The target is a bacterial heavy metal-responsive transcriptional regulator, possibly just one domain of the full protein, and the binder is a nanobody.

Target: MSEMKIGQLAKASGVKTDTVRYYETLKLIEPAGRTRSGYRVYDEAAVDRITFIRRSKSLGFKLSEITSLLELQTSQTASCEDMLLRTKAKIKEAEENIQYLKRMRNALESLAADCPGGAQPLTECPILDYLAASTIEMNNK

Starting nanobody: QVQLQESGGGLVQAGGSLRLSCAASGNIDSNDAMGWYRQAPGKEREFVAAILSARYLVYADSVKGRFTISRDNAKNTVYLQMNSLKPEDTAVYYCASIENPYWGQGTQVTVSS

A model of the two together, with the target as the first chain:
Amino acid sequence: MSEMKIGQLAKASGVKTDTVRYYETLKLIEPAGRTRSGYRVYDEAAVDRITFIRRSKSLGFKLSEITSLLELQTSQTASCEDMLLRTKAKIKEAEENIQYLKRMRNALESLAADCPGGAQPLTECPILDYLAASTIEMNNK
Amino acid sequence: QVQLQESGGGLVQAGGSLRLSCAASGNIDSNDAMGWYRQAPGKEREFVAAILSARYLVYADSVKGRFTISRDNAKNTVYLQMNSLKPEDTAVYYCASIENPYWGQGTQVTVSS
Repeated sequence: MSEMKIGQLAKASGVKTDTVRYYETLKLIEPAGRTRSGYRVYDEAAVDRITFIRRSKSLGFKLSEITSLLELQTSQTASCEDMLLRTKAKIKEAEENIQYLKRMRNALESLAADCPGGAQPLTECPILDYLAASTIEMNNK
Repeated sequence: QVQLQESGGGLVQAGGSLRLSCAASGNIDSNDAMGWYRQAPGKEREFVAAILSARYLVYADSVKGRFTISRDNAKNTVYLQMNSLKPEDTAVYYCASIENPYWGQGTQVTVSS
């Protein structure tokens, strides 16, 4: 196993040095040892841990959820079902986000459909009228 | 919008105890990683403690064994129990969301000798 200083670890893990320090402060990684001059050194275990965190974050897991996944990884009683349950919960969250984004897209499409486009002055723009509408004006209906 | 309100600071003699509270409002998930930082006059803000999950608690070496972080999800509140206080613990203590740092206004803790 090659020993690495913090800059080499950051490069091998595809993160910034500040990210490595952040994870070390939170005890999510630990150095493997120190050089004779006192610099921290890391090994492949740190690369694996940062990679695990990166992959989990790319799937939408929050840091608190990632610590739960790490506990399962070292559990003597955990099974693939434990991982599946957490994955299914994240799938549900992703579906809710998709539905939210679909509603947003539909609203934008409706606004675009109302706009005549072209050289029309902004004073006659339905999109701007909607976005700029005053709360006071809406209350006077 | 996330709003964090710290409380529980004050003046205490060395060896004493204080309990800080951080009430969170707005869109804070009960699973969000939360923590405490502190800043003494003329120094950089430094990490104190974090609760990353119900079972993953992190402490700076300078406070380990003396401070305890906890959370009450029903009240959306994070606590910092500070025991065996020392003058070097004197600082403004800030509550923060760890991954998306929203900060409270801070609460002053002053430890006299």

The site on the target combines helical residues Y22, T25, L26, L63, S64, T67, S68 and E71 with loop residues K27, L28 and K62. Numbering runs sequentially along each chain and follows no antibody scheme. All structures and binding effects here are computed, not measured. Each mutant is built on and compared with the baseline, the best design so far.

## Mutant 1: L52I + Y56V

This CDR2 pair is strongly disfavored by the calculation. In the baseline, L52 rests on the target's L26, L28 and T67, while Y56 lies against L28 and T67 and hydrogen-bonds to the K27 backbone. The mutant has no reliable pose. Both replacements branch close to the backbone and may fit this patch poorly, but their effects cannot be separated.

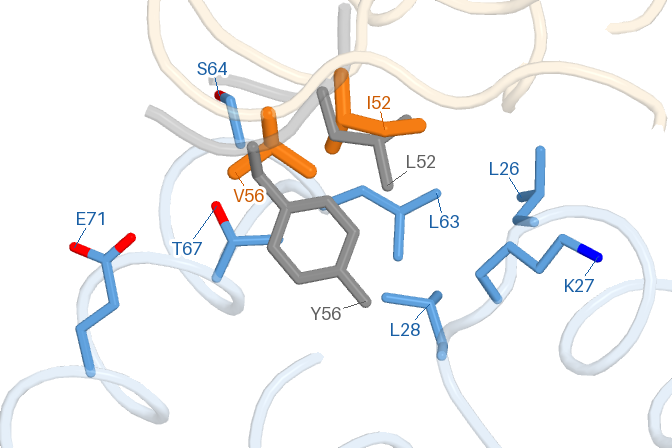
L52I + Y56V near target L26, K27, L28 and T67, with old side chains gray, new ones orange and target residues blue. These views use one predicted model apiece and draw its polar contacts as dashes; only those that persist from model to model count as bonds in the text.

## Mutant 2: Y56N

Predicted affinity falls with Y56N alone, and the placement of the nanobody becomes uncertain. Asparagine can still form hydrogen bonds, but it probably lacks the reach and flat surface that tyrosine offers the target's K27 backbone, L28 and T67.

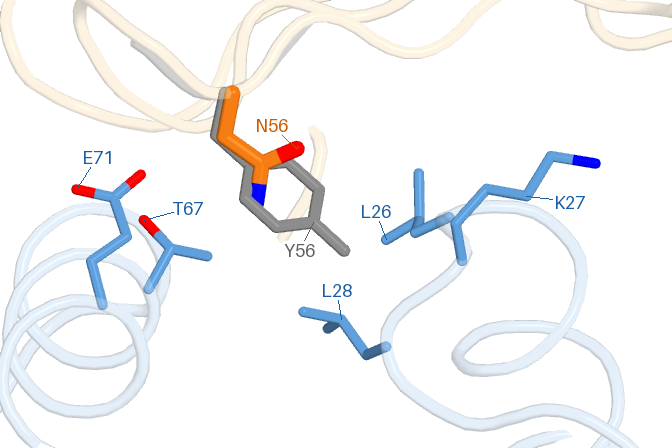
Y56N beside target K27, L28 and T67.

## Mutant 3: D32G + S53I

With D32G + S53I, predicted affinity drops steeply and no convincing complex emerges. Glycine cannot make the salt bridge from CDR1 to target K62, and isoleucine lacks the hydroxyl with which S53 can hydrogen-bond to target T67. Either loss could be responsible.

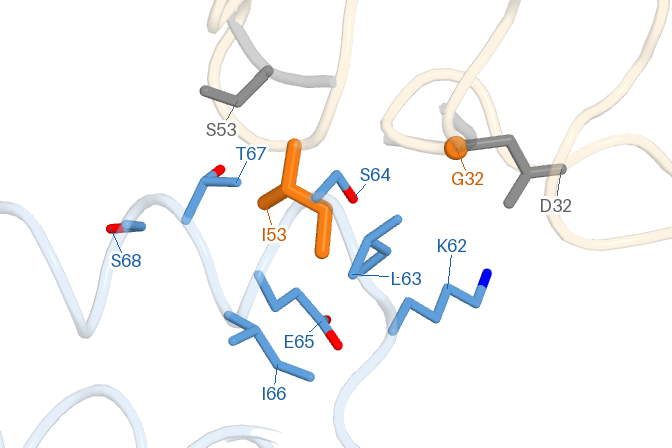
D32G + S53I laid onto the baseline pose, near target K62, S64 and T67.

## Mutant 4: S53Y + Y59D

The calculation strongly disfavors S53Y + Y59D and cannot dock it with confidence. The small S53 sits against target S64 and T67, where a tyrosine ring may be too bulky. Y59 only grazes target K27, though replacing it with a charge could also disturb the nanobody itself.

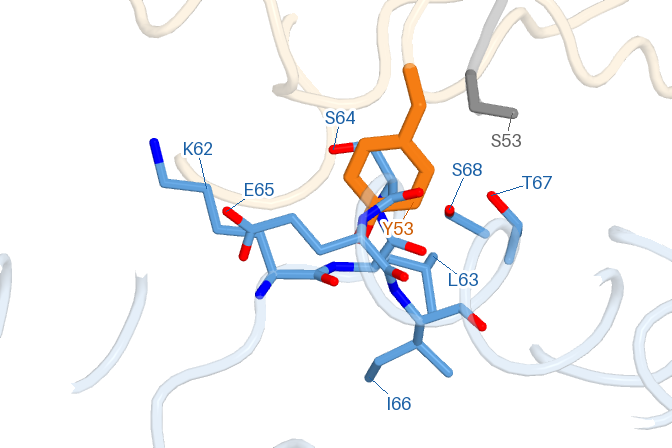
S53Y laid onto the baseline pose, near target S64, T67 and S68.

## Mutant 5: S53T + V58P

Predicted affinity rises with S53T + V58P, which becomes the baseline. Where serine touched target S64 and bonded to T67, threonine packs against T67, S68 and E71 and hydrogen-bonds to E71. Keeping a hydroxyl while adding a methyl plausibly suits this polar helix face.

P58 covers target L26 and K27 just as valine did. Nearby, binder Y56 gains packing on target K27, and binder L52 leaves L26. The new contacts point toward T53, but neither mutation is tested alone.

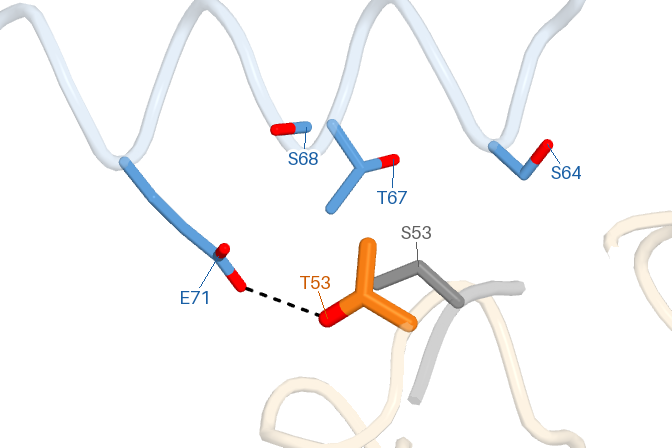
S53T with target S64, T67, S68 and E71.

## Mutant 6: I98L

I98L, in CDR3, is favored by the calculation and is carried forward. Isoleucine packed against target Y22 and L26, with a backbone hydrogen bond to Y22, whereas leucine only brushes Y22, L26 and L63.

The gains appear elsewhere. Binder A33 now packs against target L63, and binder E99 trades its salt bridge with target K57 for hydrogen bonds to the side chain and backbone of S64. Leucine may let the loops settle better around that helix.

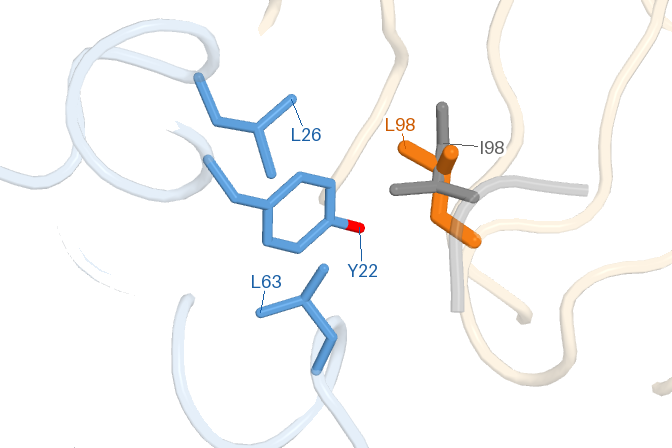
I98L with target Y22, L26 and L63.

## Mutant 7: Y56H

Predicted affinity falls sharply with Y56H, and the pose is no longer dependable. The baseline tyrosine spans target K27, L28 and T67 and bonds to the K27 backbone. Histidine's shorter ring may be unable to reproduce those contacts from the loop as it stands.

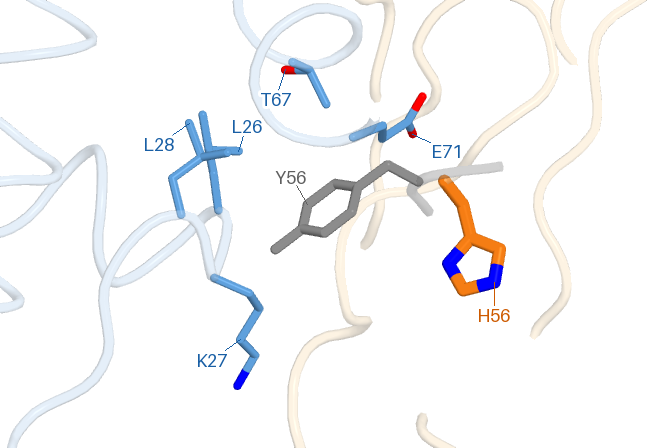
Y56H laid onto the baseline pose, near target K27, L28 and T67.

## Mutant 8: L52M + L98I

This combination is heavily disfavored by the calculation. Methionine keeps L52's contacts with target L63 and T67 but exchanges L28 for L26. Isoleucine at 98 regains its hold on target Y22 and L26, binder Y37 hydrogen-bonds to Y22, and binder E99 pairs with target K57 again.

Meanwhile, A33 loses target L63 and E99 loses its bonds to target S64. Undoing mutant 6 likely explains part of the decline, leaving methionine's share unclear.

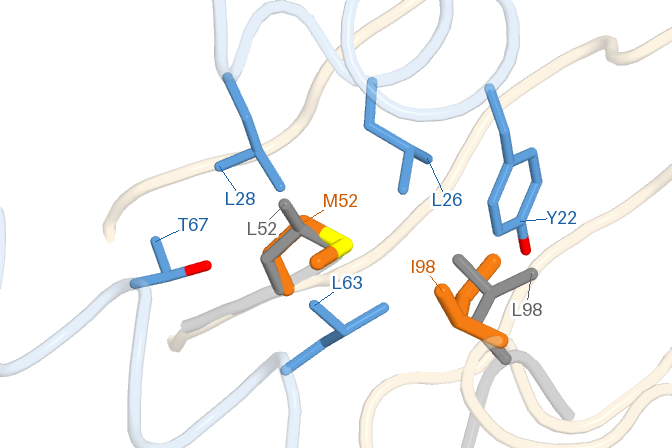
L52M + L98I with target Y22, L26, L28, L63 and T67.

## Mutant 9: Y56T

Y56T brings a large fall in predicted affinity, with no well-defined binding mode. Threonine retains a hydroxyl but holds it close to the backbone, probably too far from target K27, and has no ring to lay over L28 and T67.

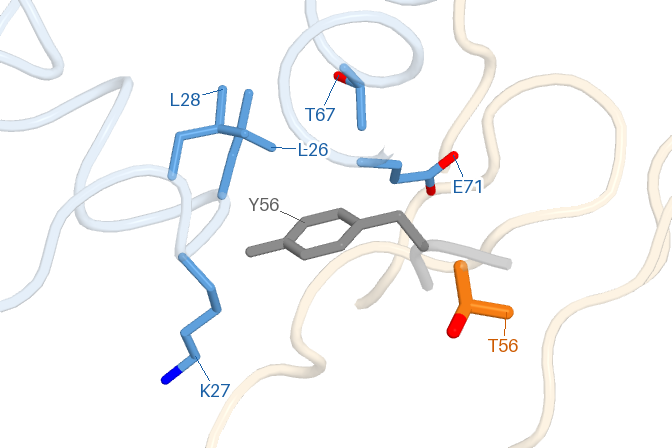
Y56T laid onto the baseline pose, near target K27, L28 and T67.

## Mutant 10: D32E + P58W

The calculation strongly disfavors D32E + P58W and finds no trustworthy pose. Glutamate preserves the charge that pairs with target K62, but its extra length may spoil the geometry. Tryptophan could equally crowd target L26 and K27, where the compact proline sits.

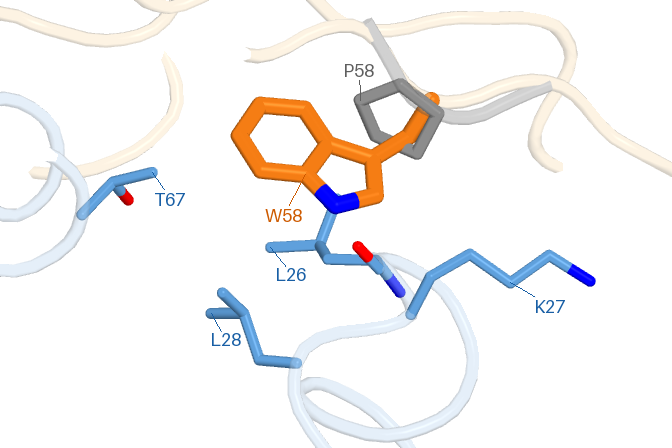
P58W laid onto the baseline pose, near target L26 and K27.

## Mutant 11: D29N + L52T

Predicted affinity is far lower for D29N + L52T, whose docking is uncertain. D29 by now makes only marginal contact with target K62, while L52 nestles against target L28, L63 and T67. A shorter, polar residue in that oily spot is the likelier cause, although the lost charge could contribute.

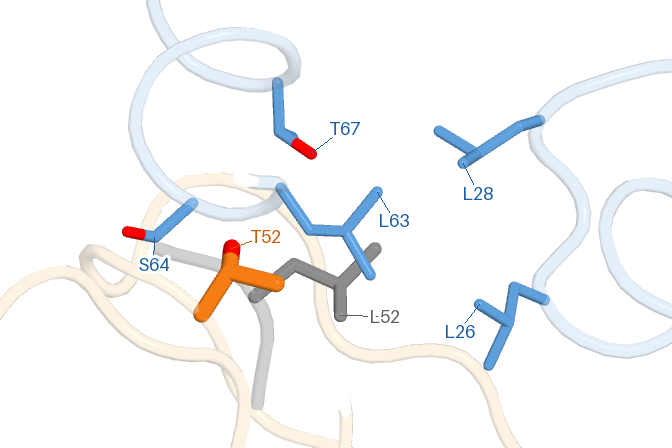
L52T laid onto the baseline pose, near target L28, L63 and T67.

## Mutant 12: A54P + Y56H

Together, A54P + Y56H raise predicted affinity and form the new baseline. H56 packs against target K27 and T67, gives up L28, and hydrogen-bonds to the backbone of L26 instead of K27. Binder R55 gains contact with target E71, while framework D61 loses its salt bridge to target K27.

Position 54 has no steady target contact before or after. Yet Y56H alone was strongly disfavored on the same baseline, so proline makes the difference here, perhaps by shaping CDR2 to present the smaller ring. A54P is not tested by itself.

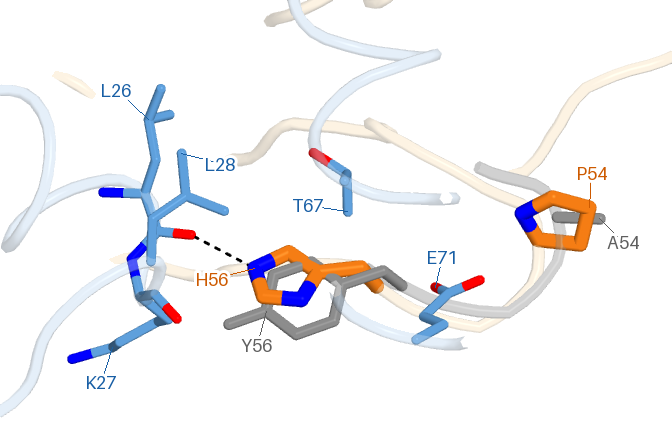
A54P + Y56H with target L26, K27, T67 and E71.

## Mutant 13: S30P + P58V

Predicted affinity holds about level with S30P + P58V, so the baseline stays. Position 30 has no lasting target contact either way, and valine covers target L26 and K27 as proline does. Binder D29 regains a salt bridge with target K62, without net benefit. Either compact nonpolar residue seems workable at 58.

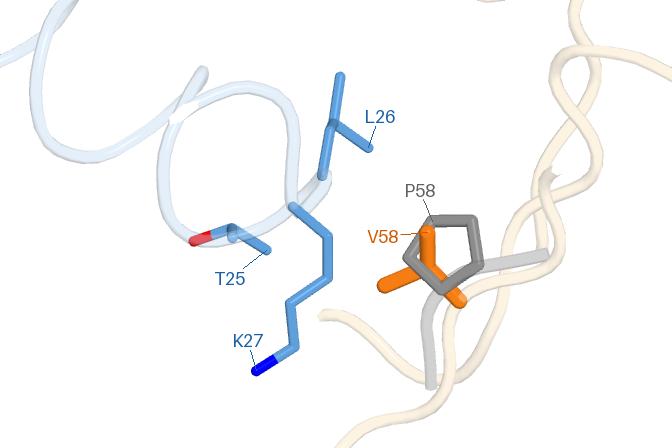
P58V with target T25, L26 and K27.

## Mutant 14: R55K

The calculation is largely indifferent to R55K, and arginine is retained. R55 packs against target E71 and forms a salt bridge with it, whereas lysine hardly reaches it. That pairing apparently adds little, or the retained positive charge is enough.

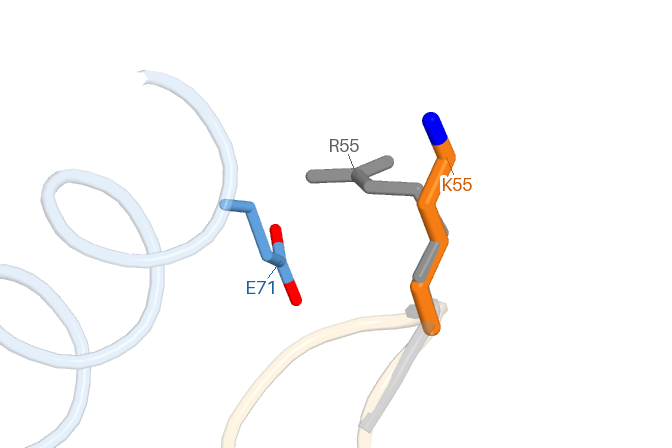
R55K beside target E71.

## Mutant 15: N31H + D32R

N31H + D32R sends predicted affinity steeply down and leaves the pose unresolved. N31 bonds to target S64 through its backbone, which histidine could in principle also do. D32R is more suspect, since it replaces the salt bridge to target K62 with two like charges.

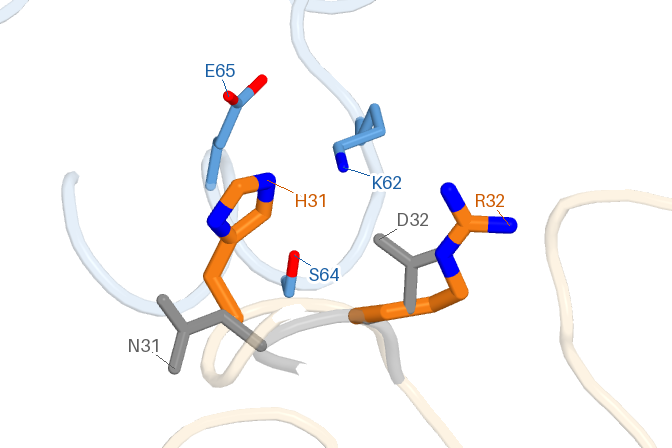
N31H + D32R laid onto the baseline pose, near target K62 and S64.

## Mutant 16: A33K + L98F

A33K + L98F is strongly disfavored by the calculation, which yields no credible complex. A33 fits against target L63 and S64, probably leaving little room for a long, charged lysine. Phenylalanine also adds bulk where L98 lightly touches target Y22, L26 and L63, so either could disrupt the fit.

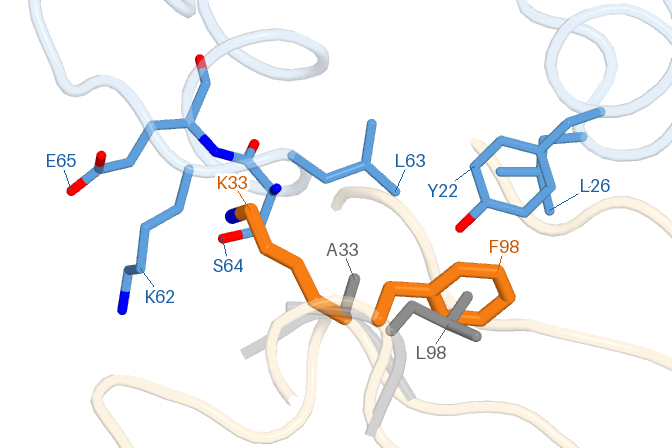
A33K + L98F laid onto the baseline pose, near target Y22, L26, L63 and S64.

## Mutant 17: P58V + E99F

Predicted affinity plunges with P58V + E99F, and the nanobody cannot be placed reliably. Valine at 58, against target L26 and K27, was tolerated in mutant 13, so suspicion falls on E99F. Glutamate packs against target K62 and L63 and hydrogen-bonds to the L63 and S64 backbone and the S64 side chain. Phenylalanine has no carboxylate to accept such bonds.

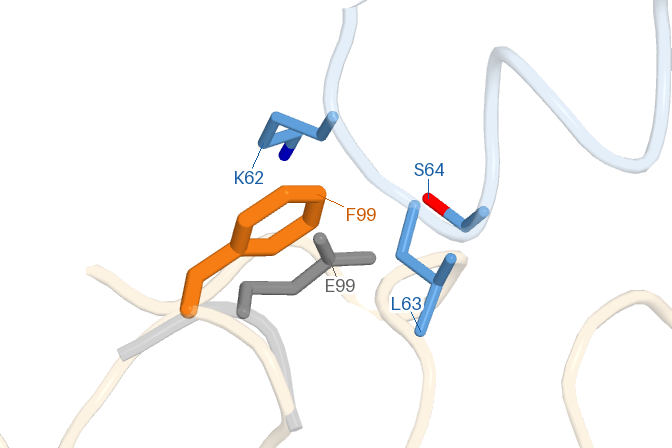
E99F laid onto the baseline pose, near target K62, L63 and S64.

## The resulting design

The best design is mutant 12, carrying S53T + A54P + Y56H + V58P + I98L. Its predicted affinity is far above that of the start, and its modelled interface is confident.

Final nanobody: QVQLQESGGGLVQAGGSLRLSCAASGNIDSNDAMGWYRQAPGKEREFVAAILTPRHLPYADSVKGRFTISRDNAKNTVYLQMNSLKPEDTAVYYCASLENPYWGQGTQVTVSS

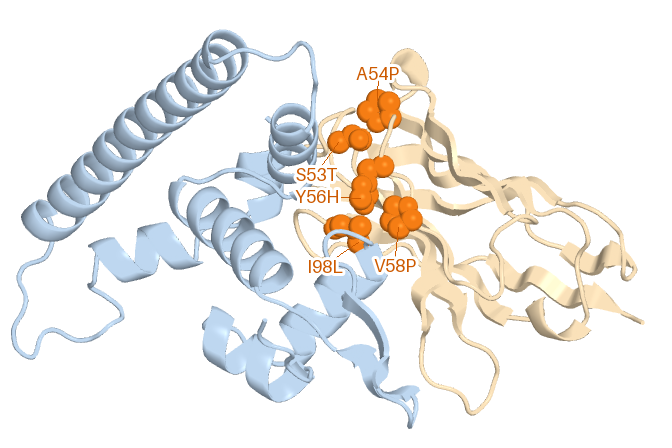
The final complex, with the target pale blue, the binder pale orange and side chains that differ from the start as orange spheres.

## What this target wants

Around target K62, L63 and S64, the predictions favor aspartate at binder position 32 for the salt bridge, a small alanine at 33, and glutamate at 99 to bond with the target backbone, supported by the backbone of N31. Leucine is preferred to isoleucine at 98, despite making less direct contact.

Across target T25 to L28, they favor nonpolar cover from binder L52 and a compact proline or valine at 58, alongside framework F47, which is never varied. Position 56 appears to need a ring that can hydrogen-bond: tyrosine, or histidine when paired with P54. Facing target T67, S68 and E71, a small hydroxyl side chain suits position 53, with threonine in the best design, while 55 accepts arginine or lysine.

The calculations argue against asparagine or threonine at 56. They also discourage bulk at 33, 53, 58 and 98, and replacing D32, L52 or E99, though those warnings come from paired mutations and are less certain for any single position.